Scientist: The target is a DUF3368 domain-containing protein from Fibrobacter.
Target sequence: MIVVSDTTPIISLLKMNRLQLLHSLFGRVCIPFAVFEELTGNPNYQDEVSILRGSDFIQVEEVANAGDVQVIKNDGLDIGESEAIVLAKQLSADVLLMDEAKGRQVASRYGLQIMGTVGILLQAFKDGLLSYHEIIDCVFSLRRNHRRISENLLMDLMKEIERIESSR
Starting minibinder sequence: MLSEEELIEKMQAFLKKFFGEASLGNIDGLSVSDFSEEQREEFDKDLDDLYEEFKNADKDFIYILLKILLIA

Modelled complex:
């Protein structure tokens, strides 16, 4: 399985101390240099970056075609999102991890399968990697770090959590 | 570890602080849309503190906390 990630899923999992879920779910995750530089260039993320650098399952990969990156940037995406999409195409990725709506829309046009941070957490819960209390703690951590979860998405997440818990 | 009675008292105190005479049975009608940025920050901090009291509680109490999160 080949998985590429944008910045937001990585930093969200880092802030809840759950980056290891990416290893458990996917084995290895690739990020482009633009995503790596965005993470490591932010002084507010020093502790998170230390964990990221110690994670052997996160691979920084080079985008081969700068022209393709510029084409996607012309759709209004930032450099990290644009490189993540081009890298996903370059590697024939099975999944692109991305949260931002416009970026997800663009990625869909390339036939990429997309998963967001909430989808990662729910898959981990389905796979038994998170207990009931652990996924609830993850939800509170997302809110604590000012990541807004839409009311509909939270309702859907809560319904699916309860469905899975009652079948166990 | 707090008793169930103590957990209920803390939840009711939280709801009363931010919404007045709210009760556990009337969470669905509450709103934070009128909160200032300062009130929202205080609400979020106090909700996190409340969660730490409840995180090992019965699932019914955790579910109530999730309903409060929907207000946010």
């Amino acid at each position: 399985m080949i998985v590429v990630s944008d910045t937001t899923p990585i930093i969200s999992l880092l802030k809840m101390n759950r980056l290891q879920l990416l290893h458990s779910l996917f084995g290895r995750v690739c990020i482009p240099f633009a995503v790596f530089e965005e993470l490591t260039g932010n002084p507010n993320y020093q502790d998170e970056v230390s964990i990221l650098r110690g994670s052997d399952f996160i691979q920084v990969e080079e985008v081969a075609n700068a022209g393709d990156v510029q084409v996607i940037k012309n759709d209004g995406l930032d450099i990290g999102e644009s490189e993540a999409i081009v890298l996903a195409k370059q590697l024939s990725a099975d999944v692109l991890l991305m949260d931002e709506a416009k970026g997800r829309q663009v990625a869909s046009r390339y036939g990429l399968q997309i998963m967001g941070t909430v989808g990662i957490l729910l898959q981990a819960f389905k796979d038994g990697l998170l207990s009931y209390h652990e996924i609830i703690d993850c939800v509170f951590s997302l809110r604590r770090n000012h990541r807004r979860i839409s009311e509909n998405l939270l309702m859907d997440l809560m319904k699916e959590i309860e469905r899975i818990e009652s079948s166990r | 570890m707090l008793s169930e009675e103590e957990l209920i008292e803390k939840m009711q105190a939280f709801l009363k602080k931010f919404f007045g005479e709210a009760s556990l049975g009337n969470i669905d009608g509450l709103s934070v849309s009128d909160f200032s940025e300062e009130q929202r920050e205080e609400f979020d901090k106090d909700l996190d503190d409340l969660y730490e009291e409840f995180k090992n509680a019965d699932k019914d109490f955790i579910y109530i906390l999730l309903k409060i999160l929907l207000i946010a």
Everything we discuss is computed, not measured: the structures are modelled, and each change in binding reflects how well a structure prediction model rates that variant's interface. Take Tyr63Ser first, in the binder's helix 3. In which direction does it shift predicted affinity?

Colleague: Neither direction; predicted affinity stays about the same, so the starting design remains the incumbent. The model can't place the starting binder on the target with any confidence, so Tyr63 has no contact we can trust. In the variant, Ser63 makes no lasting contact with the target either. A large aromatic side chain has become a small polar one, and the contacts offer nothing to explain more than that.

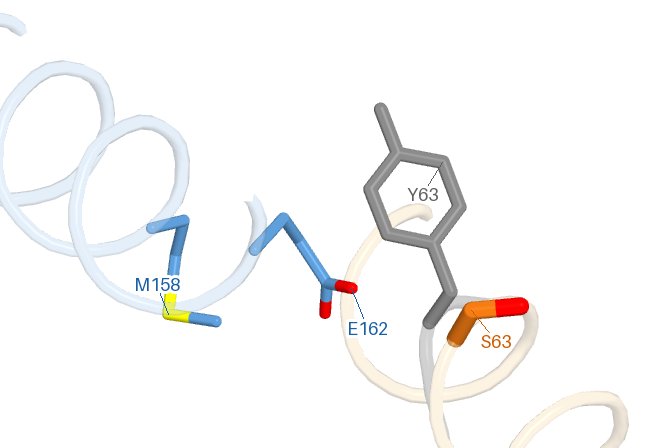
Close-up of Tyr63Ser, with the old side chain in gray, the new one in orange and the target's Met158 and Glu162 in blue. Here and below, any dashes link polar atoms that lie close in one sampled model; the text follows the consensus of the predictions, so the two can differ.

Scientist: Next is Leu65Asp, also in helix 3, which puts a negative charge where there was a greasy side chain. Does it bring about stronger predicted binding than the incumbent's?

Colleague: No, binding is predicted to weaken, and the incumbent stays. Neither version has a trustworthy placement on the target, so no contact accounts for the drop. One possible reason is that a charged side chain is poorly suited to a spot where the helix had a hydrophobic one.

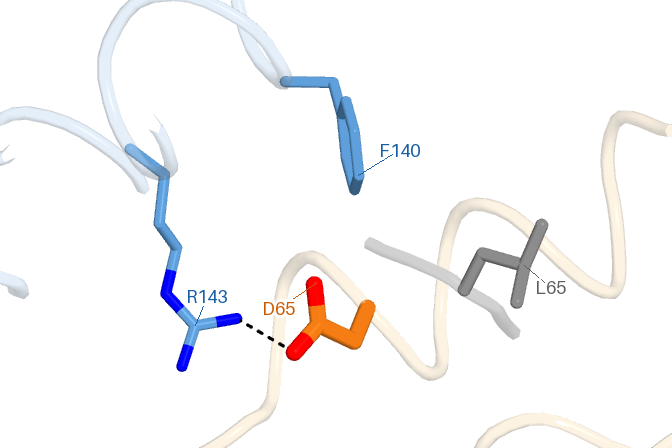
Close-up of Leu65Asp, with the target's Phe140 and Arg143 drawn.

Scientist: Now Ala72Gln, in the loop at the very end of the binder. A colleague down the hall thinks this variant is predicted to bind more poorly than the incumbent. Is that right?

Colleague: No, it is predicted to bind more strongly, and it becomes the incumbent. Ala72 had no reliable position against the target. Gln72 has one, though it only grazes the target's Met155. The longer side chain may help by reaching a little further, but so light a contact hardly explains the gain by itself.

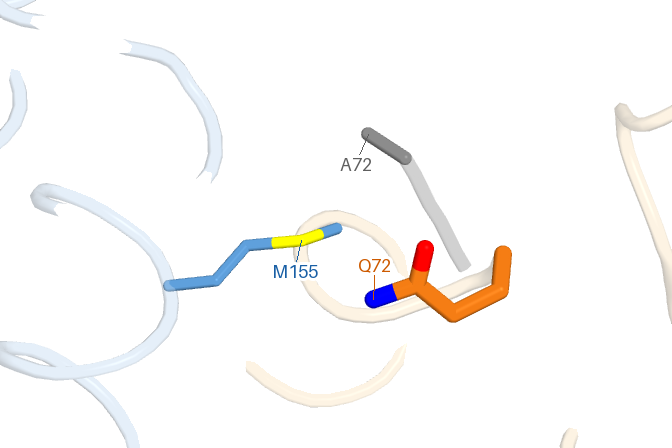
Close-up of Ala72Gln, with the old binder laid onto the new pose and the target's Met155 drawn.

Scientist: With Gln72 in place, consider Leu66Phe in helix 3, one hydrophobic side chain for a bulkier, aromatic one. What does it do to the predicted strength of the complex?

Colleague: It weakens it, so the replacement isn't kept. In the incumbent, Leu66 lies against the target's Ile136 and Met158, a hydrophobic side chain among hydrophobic neighbours. With Phe66 the model no longer settles on a reliable placement. Phenylalanine is just as greasy, so size and shape are the likelier problem.

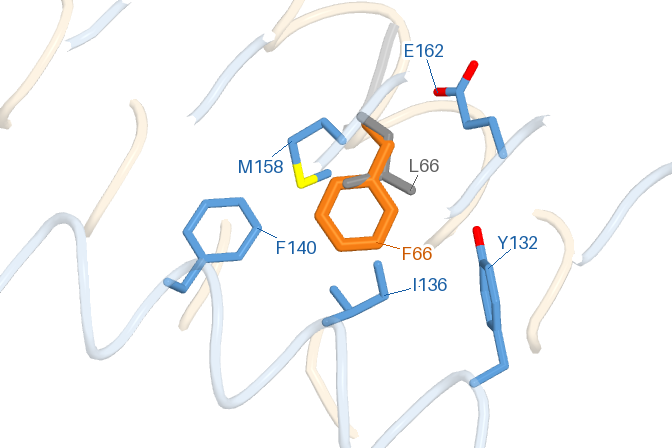
Close-up of Leu66Phe, with the variant laid onto the earlier design's pose and the target's Tyr132, Ile136, Phe140, Met158 and Glu162 drawn.

Scientist: Consider Glu52Arg, in helix 2, which reverses a charge. Does it raise, lower or preserve predicted binding?

Colleague: It lowers it, by a large margin, and the incumbent stands. Glu52 forms a salt bridge with the target's Arg144. Arg52 would bring a positive charge towards another positive charge, and the model loses its confident placement altogether. Repulsion in place of attraction is the probable reason.

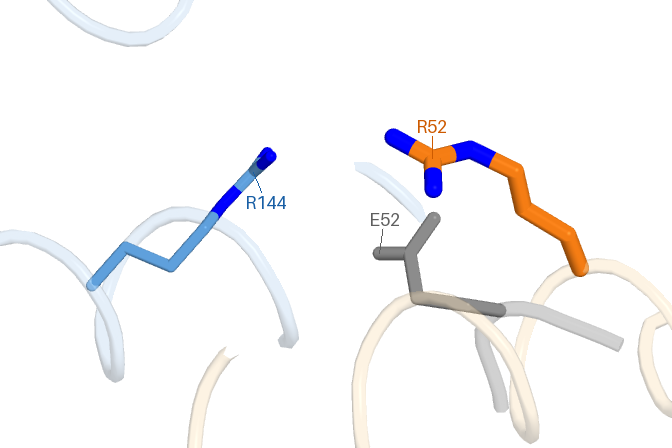
Close-up of Glu52Arg, with the target's Arg144 drawn.

Scientist: Then Leu69Ala, in helix 3, which trims a hydrophobic side chain to a small one. Which way does predicted affinity move?

Colleague: Upward; affinity is expected to rise, and Ala69 joins Gln72 in the incumbent. Leu69 sat against the target's Arg143 and Met158, whereas Ala69 rests on the target's Phe140. The whole binder also settles differently. Its Leu47 now meets the target's Phe140 and Arg143, while Lys59 gives up its salt bridge with the target's Glu165, and Asp28 comes near the target's Glu151, an unhelpful pairing of negative charges. The smaller side chain may be what permits the new arrangement, but with gains and losses both present, that is only a guess.

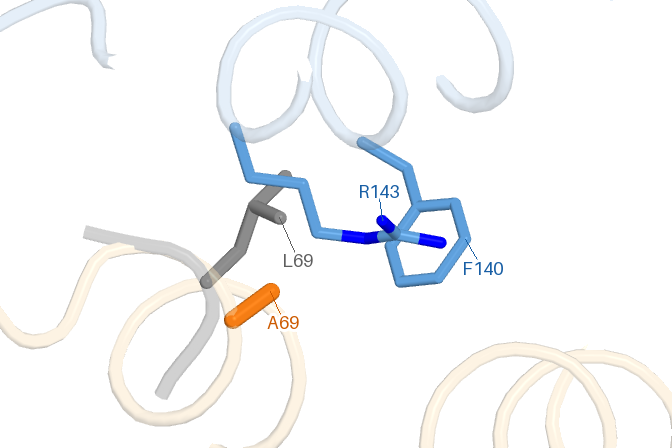
Close-up of Leu69Ala, with the old binder laid onto the new pose and the target's Phe140 and Arg143 drawn.

Scientist: Lys67Gln comes next, in helix 3, exchanging a positive charge for a neutral polar group. Is predicted binding stronger than the incumbent's?

Colleague: No, it is predicted to be much weaker, and Lys67 is retained. In this pose Lys67 lies along the target's Glu151 and forms a salt bridge with it. Glutamine carries no charge to answer that glutamate, which probably contributes to the loss. The variant has no dependable placement.

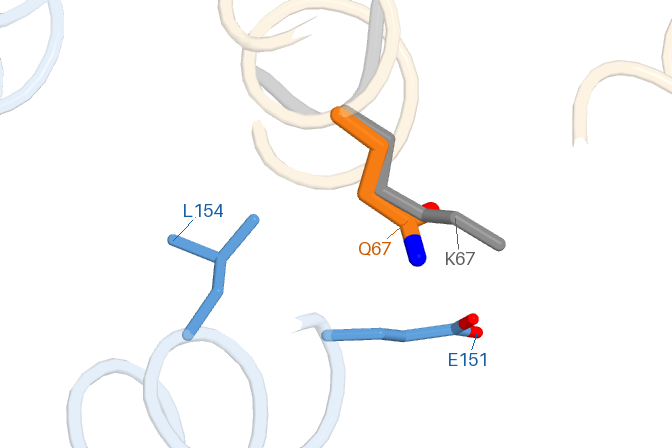
Close-up of Lys67Gln, with the variant laid onto the earlier design's pose and the target's Glu151 and Leu154 drawn.

Scientist: The binder now sits differently, so Leu66Phe can be asked again. Is it true, as my colleague thinks, that this variant is predicted to bind more poorly than the incumbent?

Colleague: Yes, your colleague is right, and the predicted drop is large. The incumbent keeps Leu66. Both Leu66 and Phe66 touch the same four target residues, Val139, Phe140, Leu154 and Met158, so lost contact at position 66 isn't the explanation. Around it, though, the binder's Ile62 comes away from the target's Ile136, and Tyr63 from Met158. The larger ring may be crowding its neighbours.

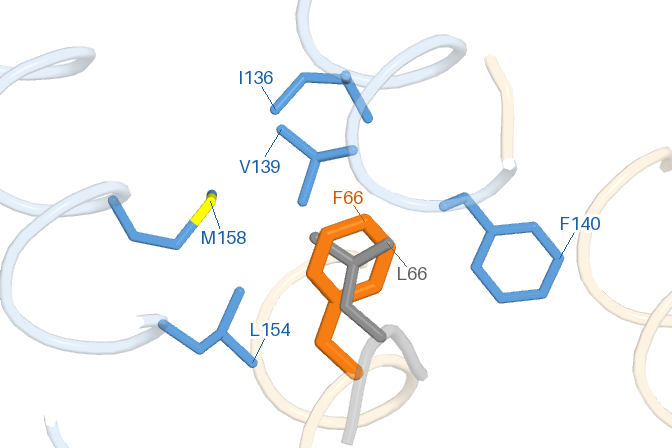
Close-up of Leu66Phe, with the target's Ile136, Val139, Phe140, Leu154 and Met158 drawn.

Scientist: Suppose a nearby side chain is made smaller at the same time: Ile62Val/Leu66Phe, both in helix 3. What does the pair do to the predicted strength of the complex?

Colleague: It weakens it greatly, and neither replacement is kept. Val62 still touches the target's Ile136, as Ile62 did. Phe66 gains Ile136 but loses Phe140 and Leu154. The pose moves, and the binder's Lys59 picks up a salt bridge with the target's Glu165, while Asp48 loses one with Arg143. Leu66Phe alone already does badly against this same incumbent, so the smaller valine doesn't rescue it. What Ile62Val would do alone remains unknown.

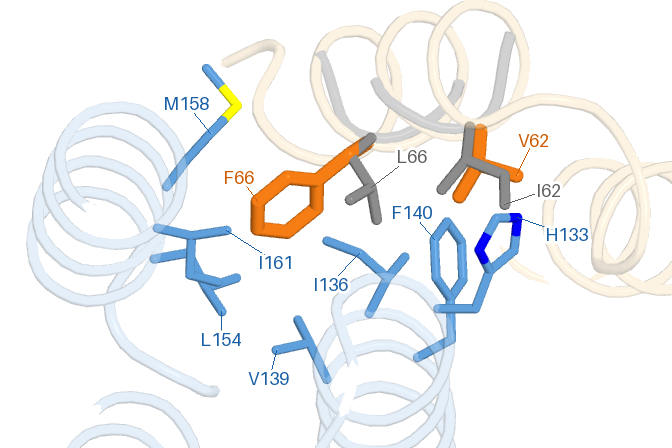
Close-up of Ile62Val/Leu66Phe, with the old binder laid onto the new pose and the target's His133, Ile136, Val139, Phe140, Leu154, Met158 and Ile161 drawn.

Scientist: Consider Leu70Val, further along helix 3, a slightly smaller hydrophobic side chain. Does it raise, lower or preserve predicted binding?

Colleague: It lowers it, and Leu70 stays. Leu70 touches the target's Arg143, Ile149 and Leu154; Val70 keeps the last two but not Arg143. Elsewhere, the binder's Ile62 and Tyr63 each lose a hydrophobic contact, and a new hydrogen bond from Asp44's backbone to the target's Arg143 doesn't make up for it. The shorter side chain probably fills the space less well.

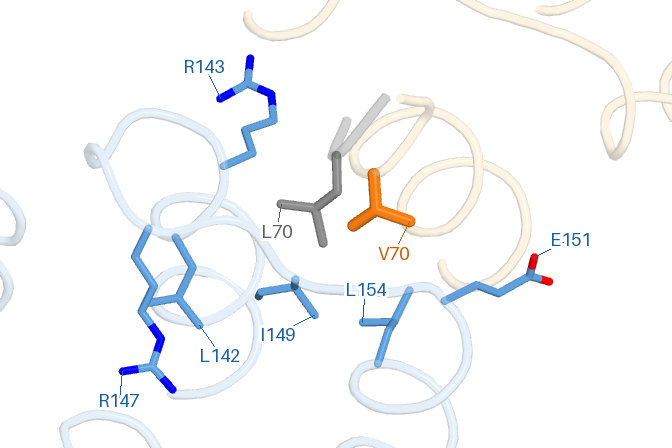
Close-up of Leu70Val, with the target's Leu142, Arg143, Arg147, Ile149, Glu151 and Leu154 drawn.

Scientist: Back to Tyr63Ser, now on the incumbent with Ala69 and Gln72. In which direction does predicted affinity go this time?

Colleague: Upward; affinity is predicted to rise, and Ser63 is carried forward. Tyr63 lay against the target's Leu154, Met155 and Met158. Ser63 gives up that hydrophobic contact and forms a hydrogen bond with the target's Glu162. The binder resettles too: Glu52 pairs with the target's Arg144, Lys59 pairs with Glu165, and Ala57's backbone bonds to His133. Asp28 is no longer close to Glu151. A small polar residue suits a glutamate neighbour, and the added charge pairs plausibly help.

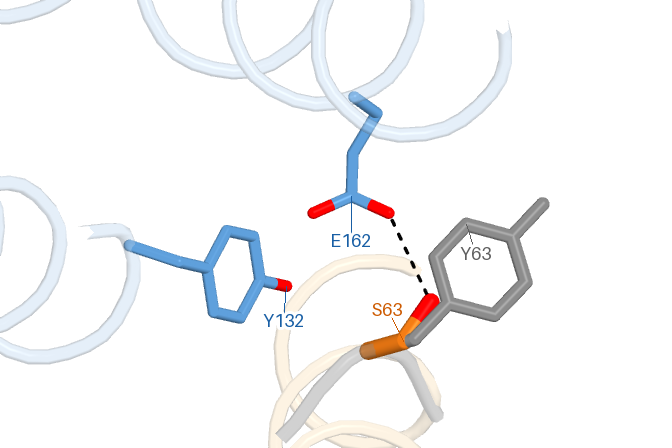
Close-up of Tyr63Ser, with the old binder laid onto the new pose and the target's Tyr132 and Glu162 drawn.

Scientist: What about Leu65Ala in helix 3, hydrophobic still but much smaller? Does it bring about stronger predicted binding than the incumbent's?

Colleague: No, binding is predicted to weaken, so Leu65 remains. Leu65 has no lasting contact with the target, while Ala65 actually touches the target's Phe140. Yet two polar links go: the binder's Lys55 to the target's Asp137, and Ser63 to Glu162. Since Leu65 does little at the interface, its bulk may matter within the binder itself, which would also fit the aspartate result.

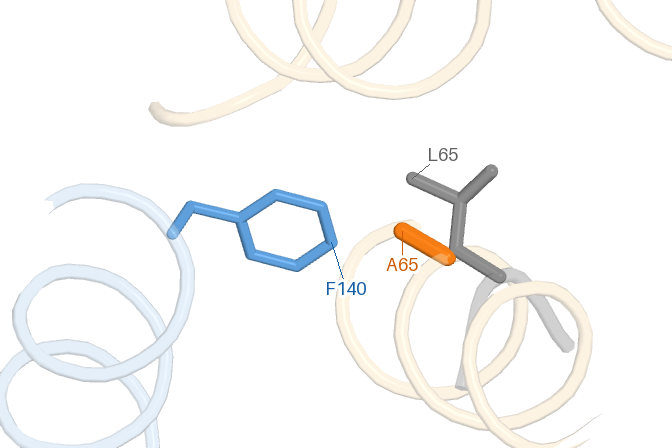
Close-up of Leu65Ala, with the target's Phe140 drawn.

Scientist: The pose has moved again since Ser63 came in, so Leu66Phe is worth another look. My colleague expects this variant to be predicted a poorer binder than the incumbent. Do you agree?

Colleague: Yes, your colleague is right; weaker binding is predicted, and Leu66 stays. Phe66 keeps the target's Ile136, Met158 and Glu162 and adds Val139 and Ile161. Meanwhile the binder loses Lys55's salt bridge with the target's Asp137, the backbone bond from Ala57 to His133, and Ile62's contact with Tyr132. More contact at one position hasn't meant a better interface, and the ring's extra size again seems the likeliest cause.

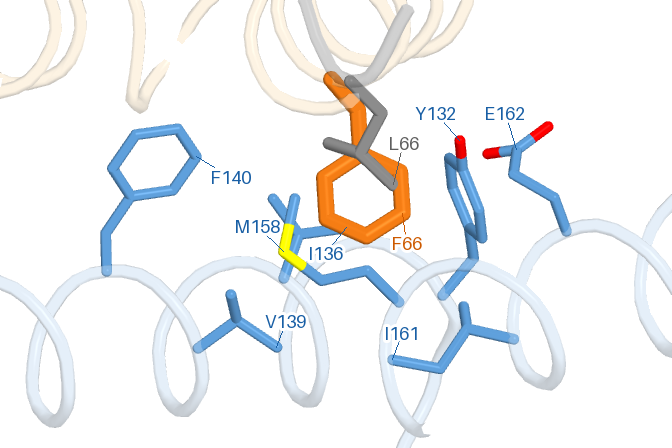
Close-up of Leu66Phe, with the target's Tyr132, Ile136, Val139, Phe140, Met158, Ile161 and Glu162 drawn.

Scientist: Now Ala57Gln, in the loop before helix 3, giving a tiny side chain a long polar one. What does it do to the predicted strength of the complex?

Colleague: It weakens it severely, and Ala57 is kept. The backbone at 57 still hydrogen-bonds to the target's His133, so that link isn't what fails. The binder's Lys55 loses its salt bridge with the target's Asp137, and Ile62 loses contact with His133. The loop may have little room for a bulkier side chain, though the contacts don't fully explain so large a fall.

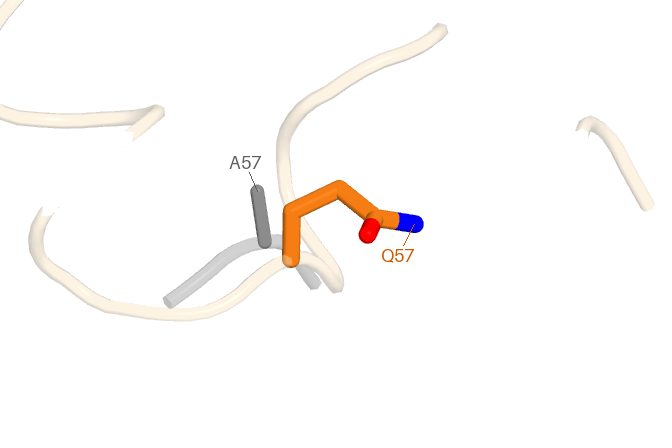
Close-up of Ala57Gln, with no target residue close enough to be drawn.

Scientist: Consider two replacements together, Phe19Leu/Asp44Ser, the first in helix 1 and the second in helix 2. Do they raise, lower or preserve predicted binding?

Colleague: They raise it, and both enter the incumbent. Neither Phe19 nor Leu19 makes a lasting contact with the target. Asp44 forms a salt bridge with the target's Arg143; Ser44 instead makes two hydrogen bonds to that arginine, one from its backbone and one from its side chain. Serine is small and polar enough to satisfy Arg143 without a charge, but the pair came together, so the gain can't be assigned to either one.

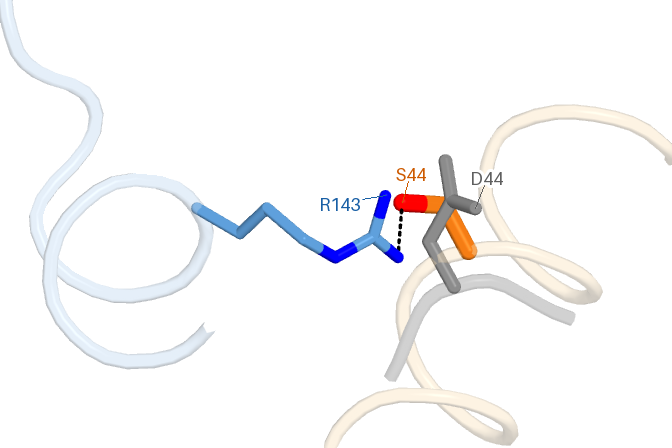
Close-up of Asp44Ser, with the target's Arg143 drawn.

Scientist: Asp48Tyr is next, in helix 2, a negative charge replaced by a large aromatic side chain. Which way does predicted affinity shift?

Colleague: Downward, and steeply, by prediction; Asp48 stays. Asp48 forms a salt bridge with the target's Arg143, and its backbone bonds to Arg144. Tyr48 touches the target's Phe140 and Arg144 but has no charge to offer. The binder's Glu52 also loses its salt bridge with Arg144 and ends up near the target's Asp137, negative beside negative. Losing acidic partners for the two arginines is the likely reason.

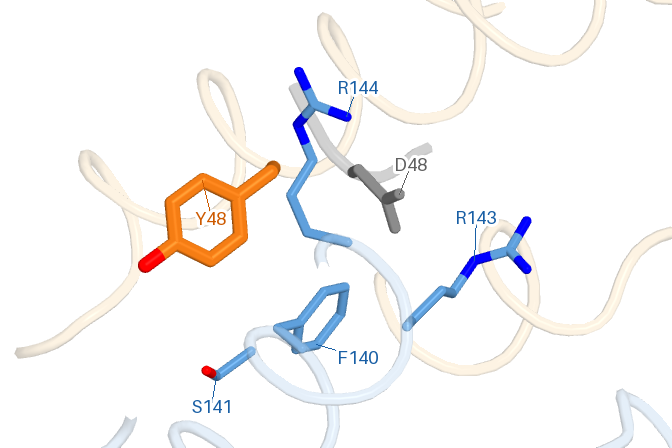
Close-up of Asp48Tyr, with the target's Phe140, Ser141, Arg143 and Arg144 drawn.

Scientist: Then a pair, Asp48Glu/Lys59Phe. The first keeps its charge in helix 2; the second loses one in helix 3. Is predicted binding stronger than the incumbent's?

Colleague: No, it is predicted to be far weaker, and neither is kept. Asp48 bridges to the target's Arg143. Lys59 lies against Tyr132 and Glu165 and bridges to the latter. The variant has no reliable placement, so no new contacts can be read. Phenylalanine can't replace the lysine's charge opposite Glu165, which may hurt, but nothing here separates the two replacements.

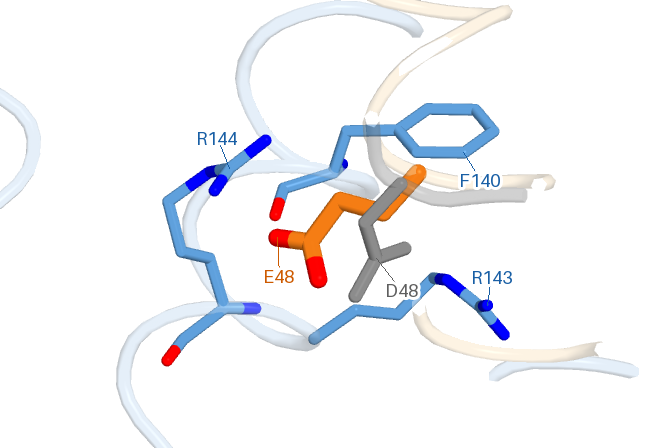
Close-up of Asp48Glu, with the variant laid onto the earlier design's pose and the target's Phe140, Arg143 and Arg144 drawn.

Scientist: Another pair: Ser44Thr in helix 2 with Asp58Asn in the loop, written Ser44Thr/Asp58Asn. My colleague thinks it is predicted to bind more poorly than the incumbent. Your opinion?

Colleague: Your colleague is right, and the predicted loss is large; the incumbent is unchanged. Ser44's two hydrogen bonds to the target's Arg143 disappear, leaving Thr44 with only a glancing contact there. Residue 58 touches the target's His133 lightly before and after. Threonine's extra bulk may disturb the bonding, but Asp58Asn also removes a charge, so the blame can't be divided.

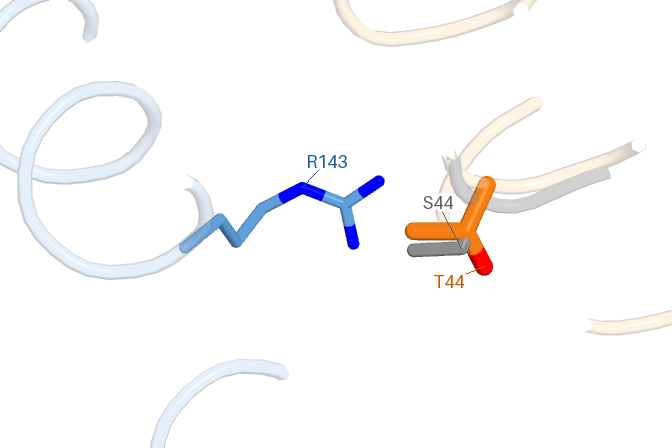
Close-up of Ser44Thr, with the target's Arg143 drawn.

Scientist: And Ala57Ser, a much smaller change to that loop than glutamine was? What does it do to the predicted strength of the complex?

Colleague: It weakens it greatly, so Ala57 stays. The incumbent's backbone bond from Ala57 to the target's His133 can't be counted on any more, because the variant has no dependable placement. Serine is only a little larger than alanine, so added polarity may matter as well as size. The contacts don't settle it.

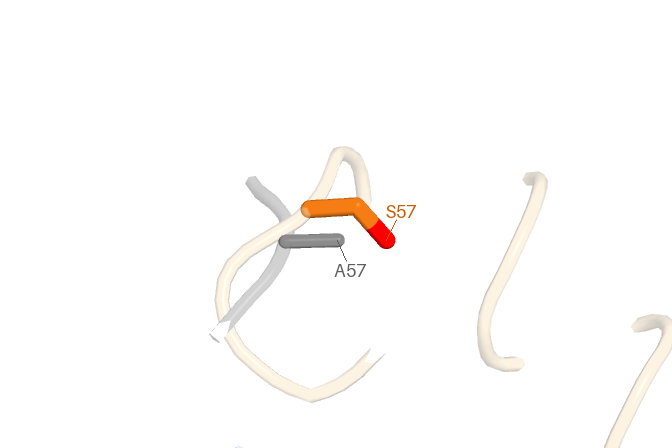
Close-up of Ala57Ser, with no target residue close enough to be drawn.

Scientist: Where does that leave the best design?

Colleague: It is the incumbent carrying Phe19Leu, Asp44Ser, Tyr63Ser, Leu69Ala and Ala72Gln. It is predicted to be far better than the start, and its modelled interface is a confident one.
Final binder sequence: MLSEEELIEKMQAFLKKFLGEASLGNIDGLSVSDFSEEQREEFSKDLDDLYEEFKNADKDFISILLKIALIQ

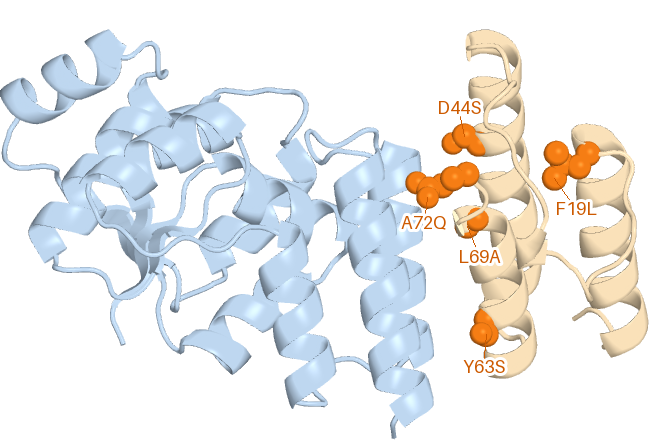
The whole final complex, with the target in pale blue, the binder in pale orange and the side chains that differ from the start as orange spheres.

Scientist: So what does this target want from a binder?

Colleague: The predictions favor helix 2 as the charged face. Asp48, Asp49 and Glu52 answer the target's Arg143 and Arg144, so acidic side chains belong there; arginine at 52 and tyrosine at 48 both fare far worse. Ser44 bonds to Arg143 as well, though position 44 was only ever changed alongside another residue. Lys55 and Lys59 supply positive charge to the target's Asp137 and Glu165, and Tyr51 covers Ile136 and Phe140 while bonding to Asp137.

Helix 3 is the greasy face. Ile62, Leu66 and Leu70 cover a patch that includes the target's Ile136, Phe140, Met155 and Met158. Leucine is favored at 66, where phenylalanine loses in every pose tried, and at 70, where valine loses. Small residues suit two places on this helix: Ala69, and Ser63 beside Glu162, although serine at 63 helps only once the other changes are in place. Leu65 is best left large and hydrophobic, even without a lasting contact of its own.

In the loops, Ala57 is best left alone, since both polar replacements are heavily penalised, and Gln72 adds a modest touch on Met155. Lys67 mattered in an earlier pose, but its partner Glu151 is not part of the final interface, so that lesson may not carry over. Asp49, Tyr51 and Lys55 were never varied, so their importance is inferred from contacts alone.